# Minibinder design review: shikimate kinase from Planctomycetota

Target sequence: MNIILMGYRGSGKTSIGKKIADQTWKDFVDTDTEVVKRFDGRSIADIWETDGEPAFRAAEVEVAKQCLGRDNHVIALGGGTVMQDGVADLVKAAPDAIRIYLNCKPAVLAERIAADAASTAARPSLTGTAAASSVEEITAVLEERDPVYKDVADVVFDVSYVDIPAAVAYLTRHHL

Starting binder: MILYRDLSEEKQAAVIAALELVYGEDFDADDLEDLEAEPFAEEDGKTAVEFYLEDTDEFFGVFFDADGSPTSAYSASEEQ

A model of the two together, with the target as the first chain:
Amino acid sequence: MNIILMGYRGSGKTSIGKKIADQTWKDFVDTDTEVVKRFDGRSIADIWETDGEPAFRAAEVEVAKQCLGRDNHVIALGGGTVMQDGVADLVKAAPDAIRIYLNCKPAVLAERIAADAASTAARPSLTGTAAASSVEEITAVLEERDPVYKDVADVVFDVSYVDIPAAVAYLTRHHL
Amino acid sequence: MILYRDLSEEKQAAVIAALELVYGEDFDADDLEDLEAEPFAEEDGKTAVEFYLEDTDEFFGVFFDADGSPTSAYSASEEQ
């Protein structure tokens, strides 16, 4: 069984996902990390600047297909990956999987992204560099993404007011 | 399984505060008296209480530290 985690950056996909993988004897993969490997470890910002956004998005689709074809994994999907052509359908149709949307209030996401300055510096803004972590920017992006995450997910889990141990406890109790 | 009214007064107040925080609206303790509460423990000595909210078809939970203070709250739905 695969566990597929979706959500905006800062929702805890990596931290929650790694903890779940350890407890369930599964491997962990982050699709953004796998995309970066295809570009020799360059930052996402550098990839967009040098190779362009279309090349990054094409790699996202290819990586998603490869990760979804794995078994016994926790798969953290990159925040925009589910929006790319055909990926939502592939995730929804994935056999022997549970699809979890880690939902989070924009204000909380903004705070978590700011606290993780290294991760923020490594990723391009979806709407602009100066406003990438503002509450207004996150709200605008989620207005588009939220319906897609909810349509694909088996579980919508609000992580706004949980720590990682609490999130893992709920998911383990109900789904794992 | 216990009921909301079986919780300590401090935990009852914490559940109301957590509901108001998570859902952004006021809640009346009188409306919760007979709500089924599922207590459980975490491995690190923390405790939790979970409720099923029929109106929203959601699970709602609150975690407590060893002193009984609330530390986390969540809501989750389990269908498309």
């Amino acid at each position: 069984m695969n566990i597929i985690l979706m959500g905006y950056r800062g929702s805890g996909k990596t931290s929650i996902g790694k903890k779940i993988a350890d407890q369930t004897w599964k491997d962990f993969v982050d699709t953004d990390t796998e995309v970066v490997k295809r570009f020799d470890g360059r930052s996402i910002a550098d990839i967009w600047e040098t190779d362009g956004e279309p090349a990054f998005r094409a790699a996202e689709v290819e990586v998603a297909k490869q990760c979804l074809g794995r078994d016994n994994h926790v798969i953290a999907l990159g925040g925009g990956t589910v929006m790319q052509d055909g990926v939502a359908d592939l995730v929804k149709a994935a056999p022997d999987a549970i699809r979890i949307y880690l939902n989070c209030k924009p204000a909380v996401l903004a705070e978590r992204i700011a606290a993780d300055a290294a991760s923020t510096a490594a990723r391009p803004s979806l709407t602009g560099t100066a406003a990438a972590s503002s509450v207004e920017e996150i709200t605008a992006v989620l207005e588009e993404r939220d319906p897609v995450y909810k349509d694909v997910a088996d579980v919508v889990f609000d992580v706004s007011y949980v720590d990682i141990p609490a999130a893992v406890a709920y998911l383990t109790r109900h789904h794992l | 399984m216990i009921l909301y009214r079986d919780l300590s007064e401090e935990k009852q107040a914490a559940v109301i505060a957590a509901l108001e925080l998570v859902y952004g609206e006021d809640f009346d303790a009188d409306d919760l008296e007979d709500l089924e509460a599922e207590p459980f423990a975490e491995e690190d000595g923390k405790t939790a209480v979970e409720f099923y909210l029929e109106d929203t078809d959601e699970f709602f939970g609150v975690f407590f530290d060893a002193d009984g203070s609330p530390t986390s709250a969540y809501s989750a739905s389990e269908e498309q």

All structures here are modelled, and every binding outcome is a prediction drawn from them, not a measurement.

## Strand 4 and the loop after it

All told, the E78I/E79Q mutant was predicted to bind more strongly than the starting design. On binder strand 4, E78 had hydrogen-bonded to target Y170 and H175, whereas I78 packed against target V155. In the following loop, Q79 kept the backbone hydrogen bond to target D154 and added packing on A153, D154 and V156. Removing negative charge near that aspartate may have helped, though neither edit was tested alone. This mutant became the parent.

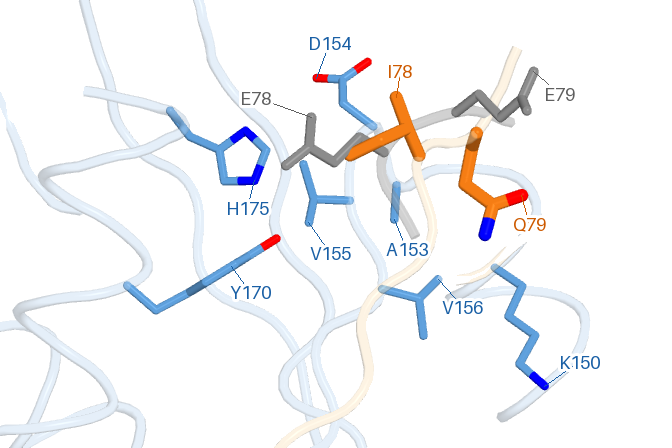
E78I and E79Q beside target D154, V155, V156 and H175, with old side chains gray, new ones orange and target residues blue. Each close-up shows one of several predicted models, with close polar atoms joined by dashes; the text follows the consensus of the predictions, so the two can differ.

The S72P/S75A change hurt predicted binding badly and was dropped. Both edits lay on strand 4. S72 had packed on target V162 and hydrogen-bonded to the D163 backbone, but proline only grazed them. A75 kept the backbone bond to target D158. Proline, with no amide hydrogen and a restricted backbone, was the likelier culprit.

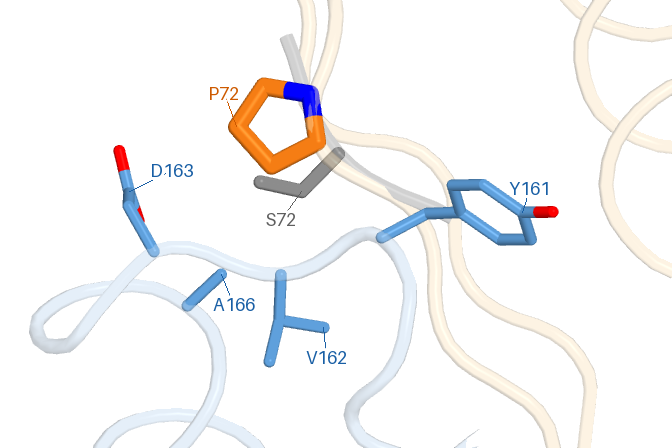
S72P near target Y161, V162, D163 and A166.

## The sheet face against target Y170

For this binder, E50Y/Y74W was predicted to hinder binding severely, so the parent stayed. On strand 2, E50 had hardly reached target Y170 and H174, and tyrosine packed on both. On strand 4, W74 retained the tyrosine's packing on target F157 and Y170 and added V162. These added contacts did not explain the loss.

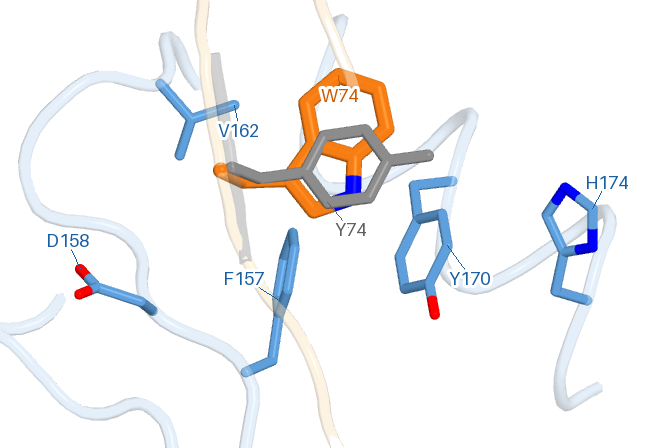
Y74W among target F157, V162 and Y170.

The predicted verdict on E50K/Y74S was much weaker binding, and it too was discarded. The model could not place this mutant reliably, leaving no new contacts to inspect. Serine would remove the ring that had covered target F157 and Y170, while lysine would reverse a charge in the neighborhood of target R173. Either could have contributed.

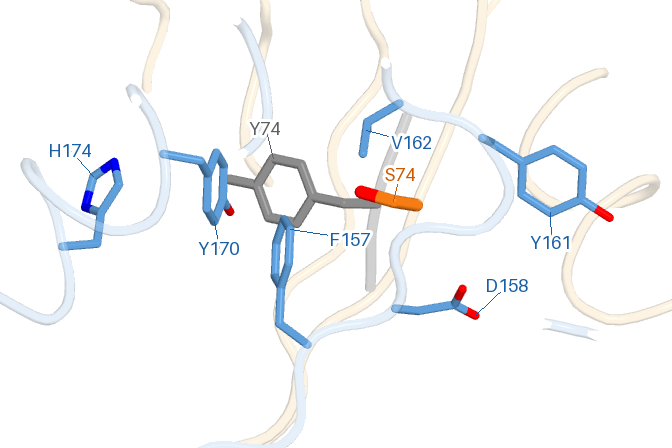
Y74S with target F157, V162 and Y170.

## The rim at target R173 and the patch at V162

Relative to the parent, F40R/S72M made a better predicted binder and was carried forward. M72 gave up serine's hydrogen bond but packed on target V162, D163 and A166, a largely nonpolar patch suited to a flexible, hydrophobic side chain. On strand 1, F40 had packed on target R173 and H174, whereas R40 put a like charge near R173. Meanwhile, binder E50 took over from E42 as the salt-bridge partner of R173 and packed on H174. Methionine and this rearrangement were both plausible sources of the gain.

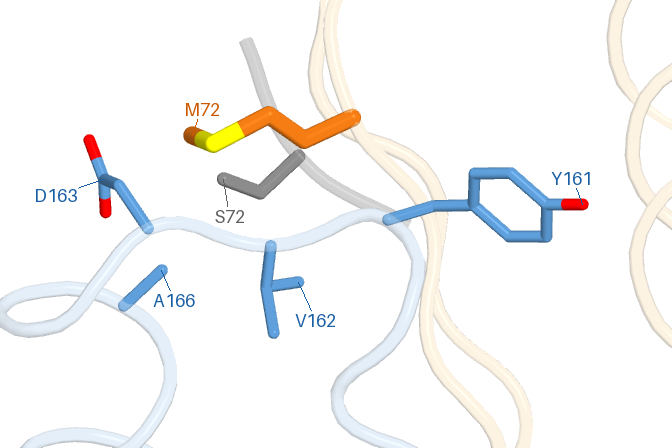
S72M beside target V162, D163 and A166.

Predicted affinity after M72Q/Y74H turned out far lower, and the parent was kept. Q72 restored a hydrogen bond to the target D163 backbone but lost A166. H74 still touched target F157 and Y170, but lost the V162 packing and R173 hydrogen bond that Y74 made in this parent. Binder E50 also lost its salt bridge. More polar side chains seemed a poor trade on this hydrophobic surface.

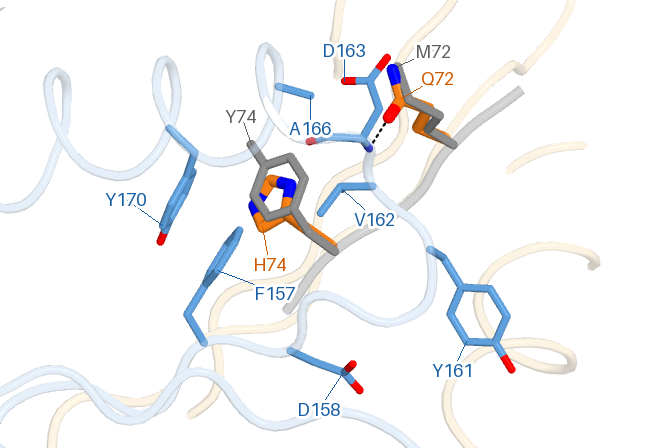
M72Q and Y74H near target F157, V162, D163, A166 and Y170.

## The backbone pairing along target D154 to Y161

All told, the F59W/A73P mutant was expected to bind far more weakly and was set aside. It had no dependable modelled placement. In the parent, F59 on strand 3 had packed on target Y170 and H174, and A73 on strand 4 had made a backbone hydrogen bond with target Y161. Proline could have disrupted that pairing, although crowding by tryptophan was also possible.

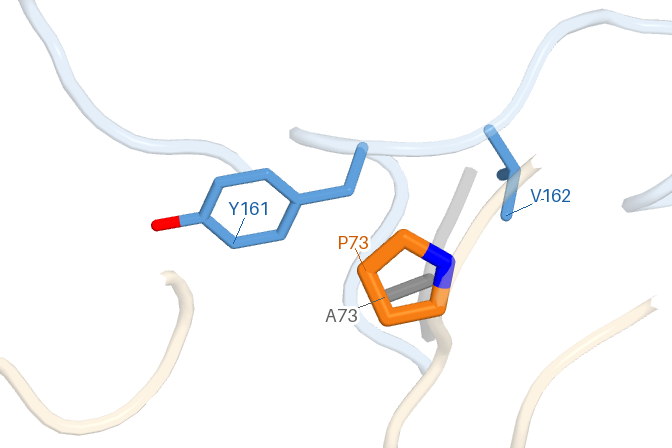
A73P next to target Y161 and V162.

The S77W/Q79L change hurt predicted binding and was not kept. On strand 4, W77 preserved the backbone bond to target V156 and added packing on it. L79 retained the bond to target D154 and contact with V156, but exchanged packing on A153 and D154 for K150. Extra hydrophobic bulk brought no benefit here, perhaps because this end favored polar side chains.

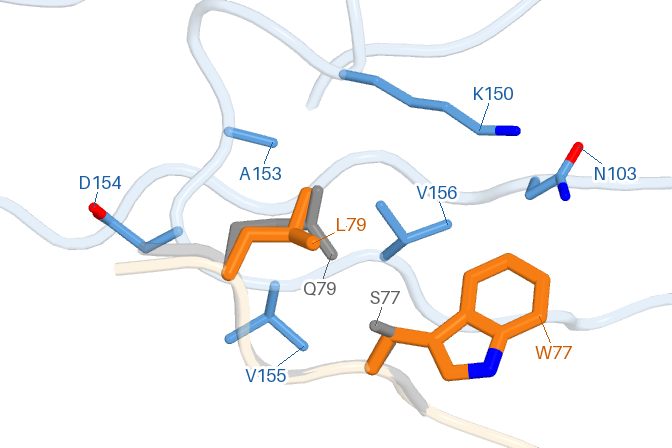
S77W and Q79L near target K150, A153, D154 and V156.

For this binder, Y74I/A76G was roughly neutral in predicted binding, and the parent remained. I74 packed on target F157, V162 and Y170 as tyrosine had, without the hydrogen bond to R173. Farther along strand 4, A76 had packed on target F157 and Y170, while glycine made little contact. This suggested that hydrophobic coverage at 74 mattered more than a ring or hydroxyl, although the edits might have offset each other.

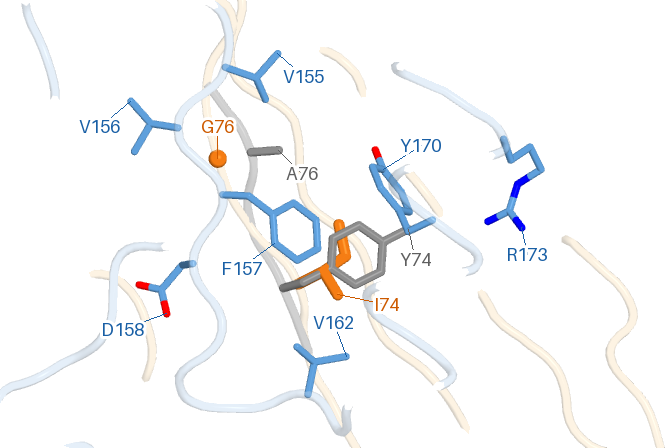
Y74I and A76G near target F157, V162, Y170 and R173.

## Helix 1 and the flanks of the sheet

With L21V/A76K, the predicted verdict was much poorer binding, and the mutant was dropped. No trustworthy complex emerged. Valine shortened the helix 1 side chain that had packed on target Y161. Lysine put a long, charged group where alanine had fitted against target F157 and Y170. Since glycine had been tolerated at 76, excess bulk or buried charge was a reasonable suspect.

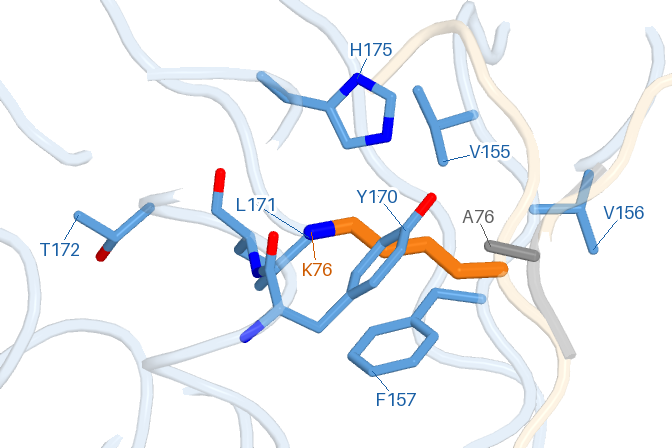
A76K, laid onto the parent's pose, near target V155, F157, Y170 and L171.

Relative to the parent, R40N/Q79N gave a much poorer predicted binder and was not adopted. N40 removed the like charge beside target R173 but scarcely touched it. The shorter N79 kept its backbone bond to target D154 and gained hydrogen bonds to the K150 and A153 backbones, but lost V156. Reduced reach may have mattered, yet the contacts hardly accounted for so large a drop.

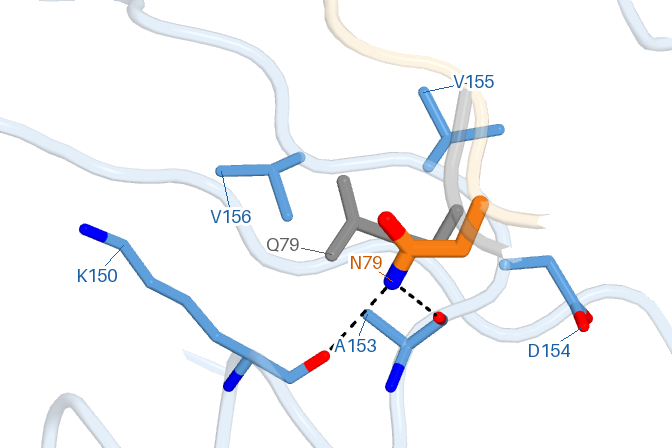
Q79N beside target K150, A153, D154 and V156.

Predicted affinity following F59Y/S77Q turned out higher, making this the new parent. Y59 packed on target Y170 and H174 just as phenylalanine had, and Q77 kept serine's backbone bond to target V156. The unchanged contacts left the gain unexplained, and it could not be assigned to either edit.

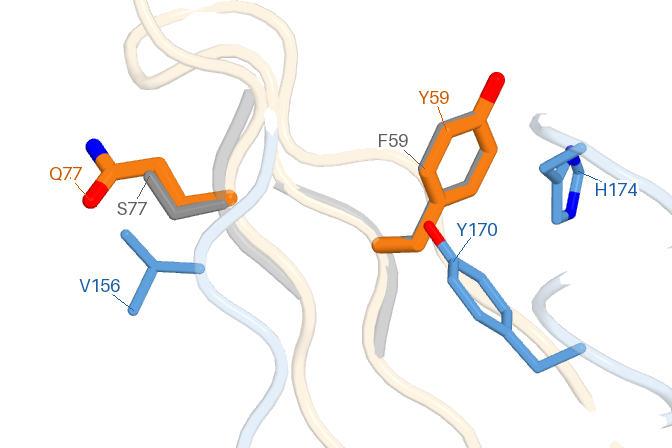
F59Y and S77Q with target V156, Y170 and H174.

## The contacts at target Y161 and H174

All told, the V22F/E50W mutant was predicted to bind much more weakly and was discarded. Its position on the target was uncertain. In the parent, V22 on helix 1 had packed on target Y161 and hydrogen-bonded through its backbone to K105. E50 had paired with target R173 and both packed on and hydrogen-bonded to H174. Tryptophan could not supply that salt bridge, and either large ring might have crowded the interface.

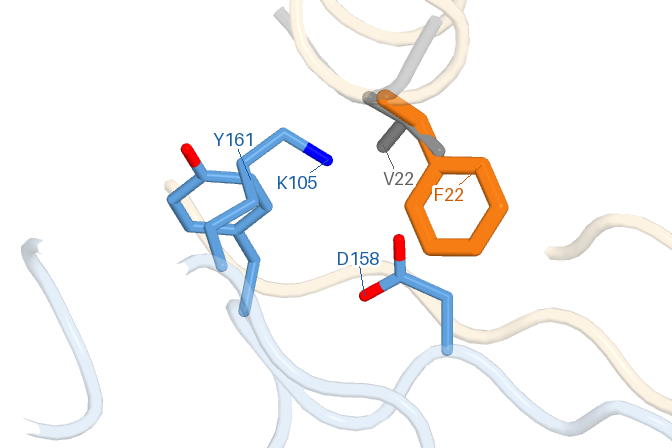
V22F, laid onto the parent's pose, near target K105, D158 and Y161.

The L21Y/A73H change hurt modelled binding, so the parent stood. Y21 kept leucine's packing on target Y161, hydrogen-bonded to it and reached K105. H73 retained its backbone bond to Y161 and added packing. However, binder V22 lost both its target contacts and M72 lost target A166, suggesting that the larger side chains displaced useful neighbors.

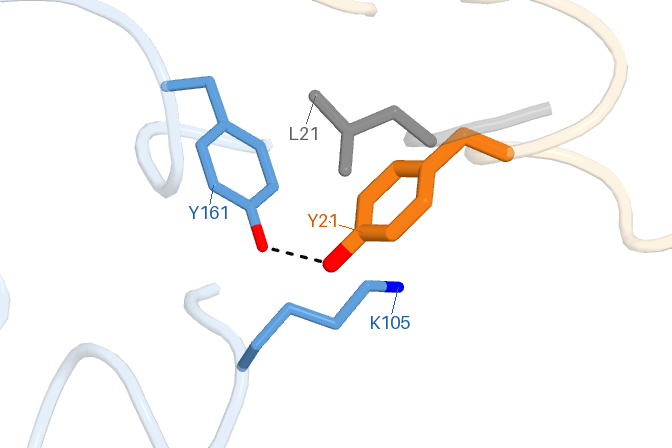
L21Y beside target K105 and Y161.

For this binder, E50P/Y74F was predicted to hinder binding greatly and was not kept. P50 lost the salt bridge to target R173 and the hydrogen bond to H174, and proline may also have distorted strand 2. F74 kept target F157 and Y170 but lost V162 and the R173 hydrogen bond. Binder A76 also slipped off Y170. Because the isoleucine mutant had managed without a hydroxyl at 74, proline seemed the stronger suspect.

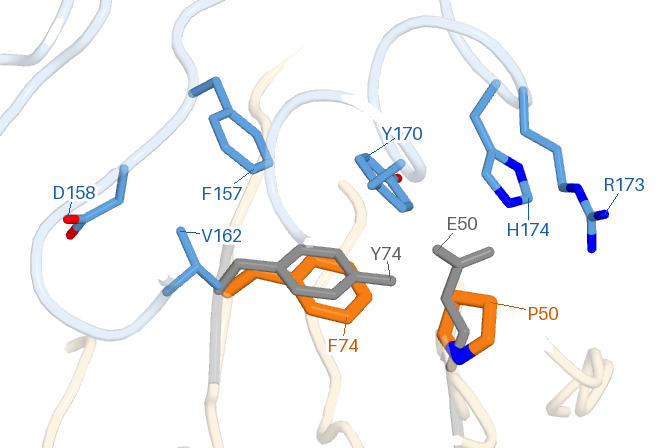
E50P and Y74F near target F157, V162, Y170, R173 and H174.

## The resulting interface

The best design carried F40R/F59Y/S72M/S77Q/E78I/E79Q. It had a confidently modelled interface and far better predicted binding than the start.

Final binder: MILYRDLSEEKQAAVIAALELVYGEDFDADDLEDLEAEPRAEEDGKTAVEFYLEDTDEYFGVFFDADGSPTMAYSAQIQQ

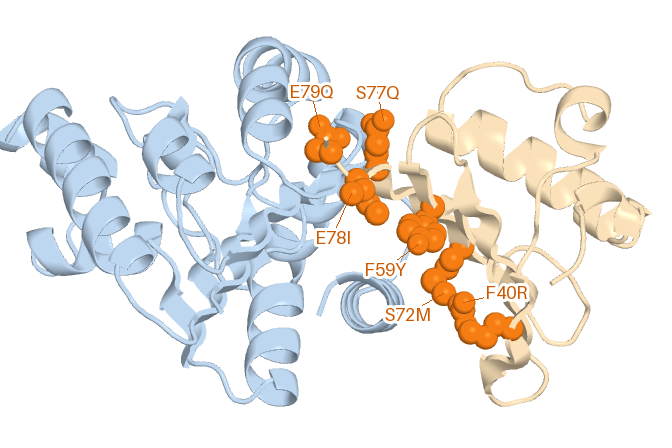
The final complex, with the target pale blue, the binder pale orange and side chains that differ from the start as orange spheres.

The predictions favored an intact strand pairing, with binder residues 73, 75, 77 and 79 bonded backbone to backbone with target Y161, D158, V156 and D154. Glutamine was preferred at 77 and 79. I78 was retained but made no notable contact in the final model.

The target surface formed by F157, V162, A166 and Y170 appeared to want moderate hydrophobic coverage: methionine at 72, tyrosine or isoleucine at 74, a small residue at 76, and F63 against A166. Target Y170 and H174 were served by binder Y59, and target Y161 by the aliphatic L21 and V22. Glutamate at 50 complemented target R173 and H174, and every mutant replacing it fared much worse. R40 was tolerated despite its charge.

The predictions argued against prolines in the contacting strands, serine or histidine at 74, lysine at 76, and added bulk around target Y161. Since all edits came in pairs, these preferences remained inferences, and extra contacts alone were a poor guide to predicted binding.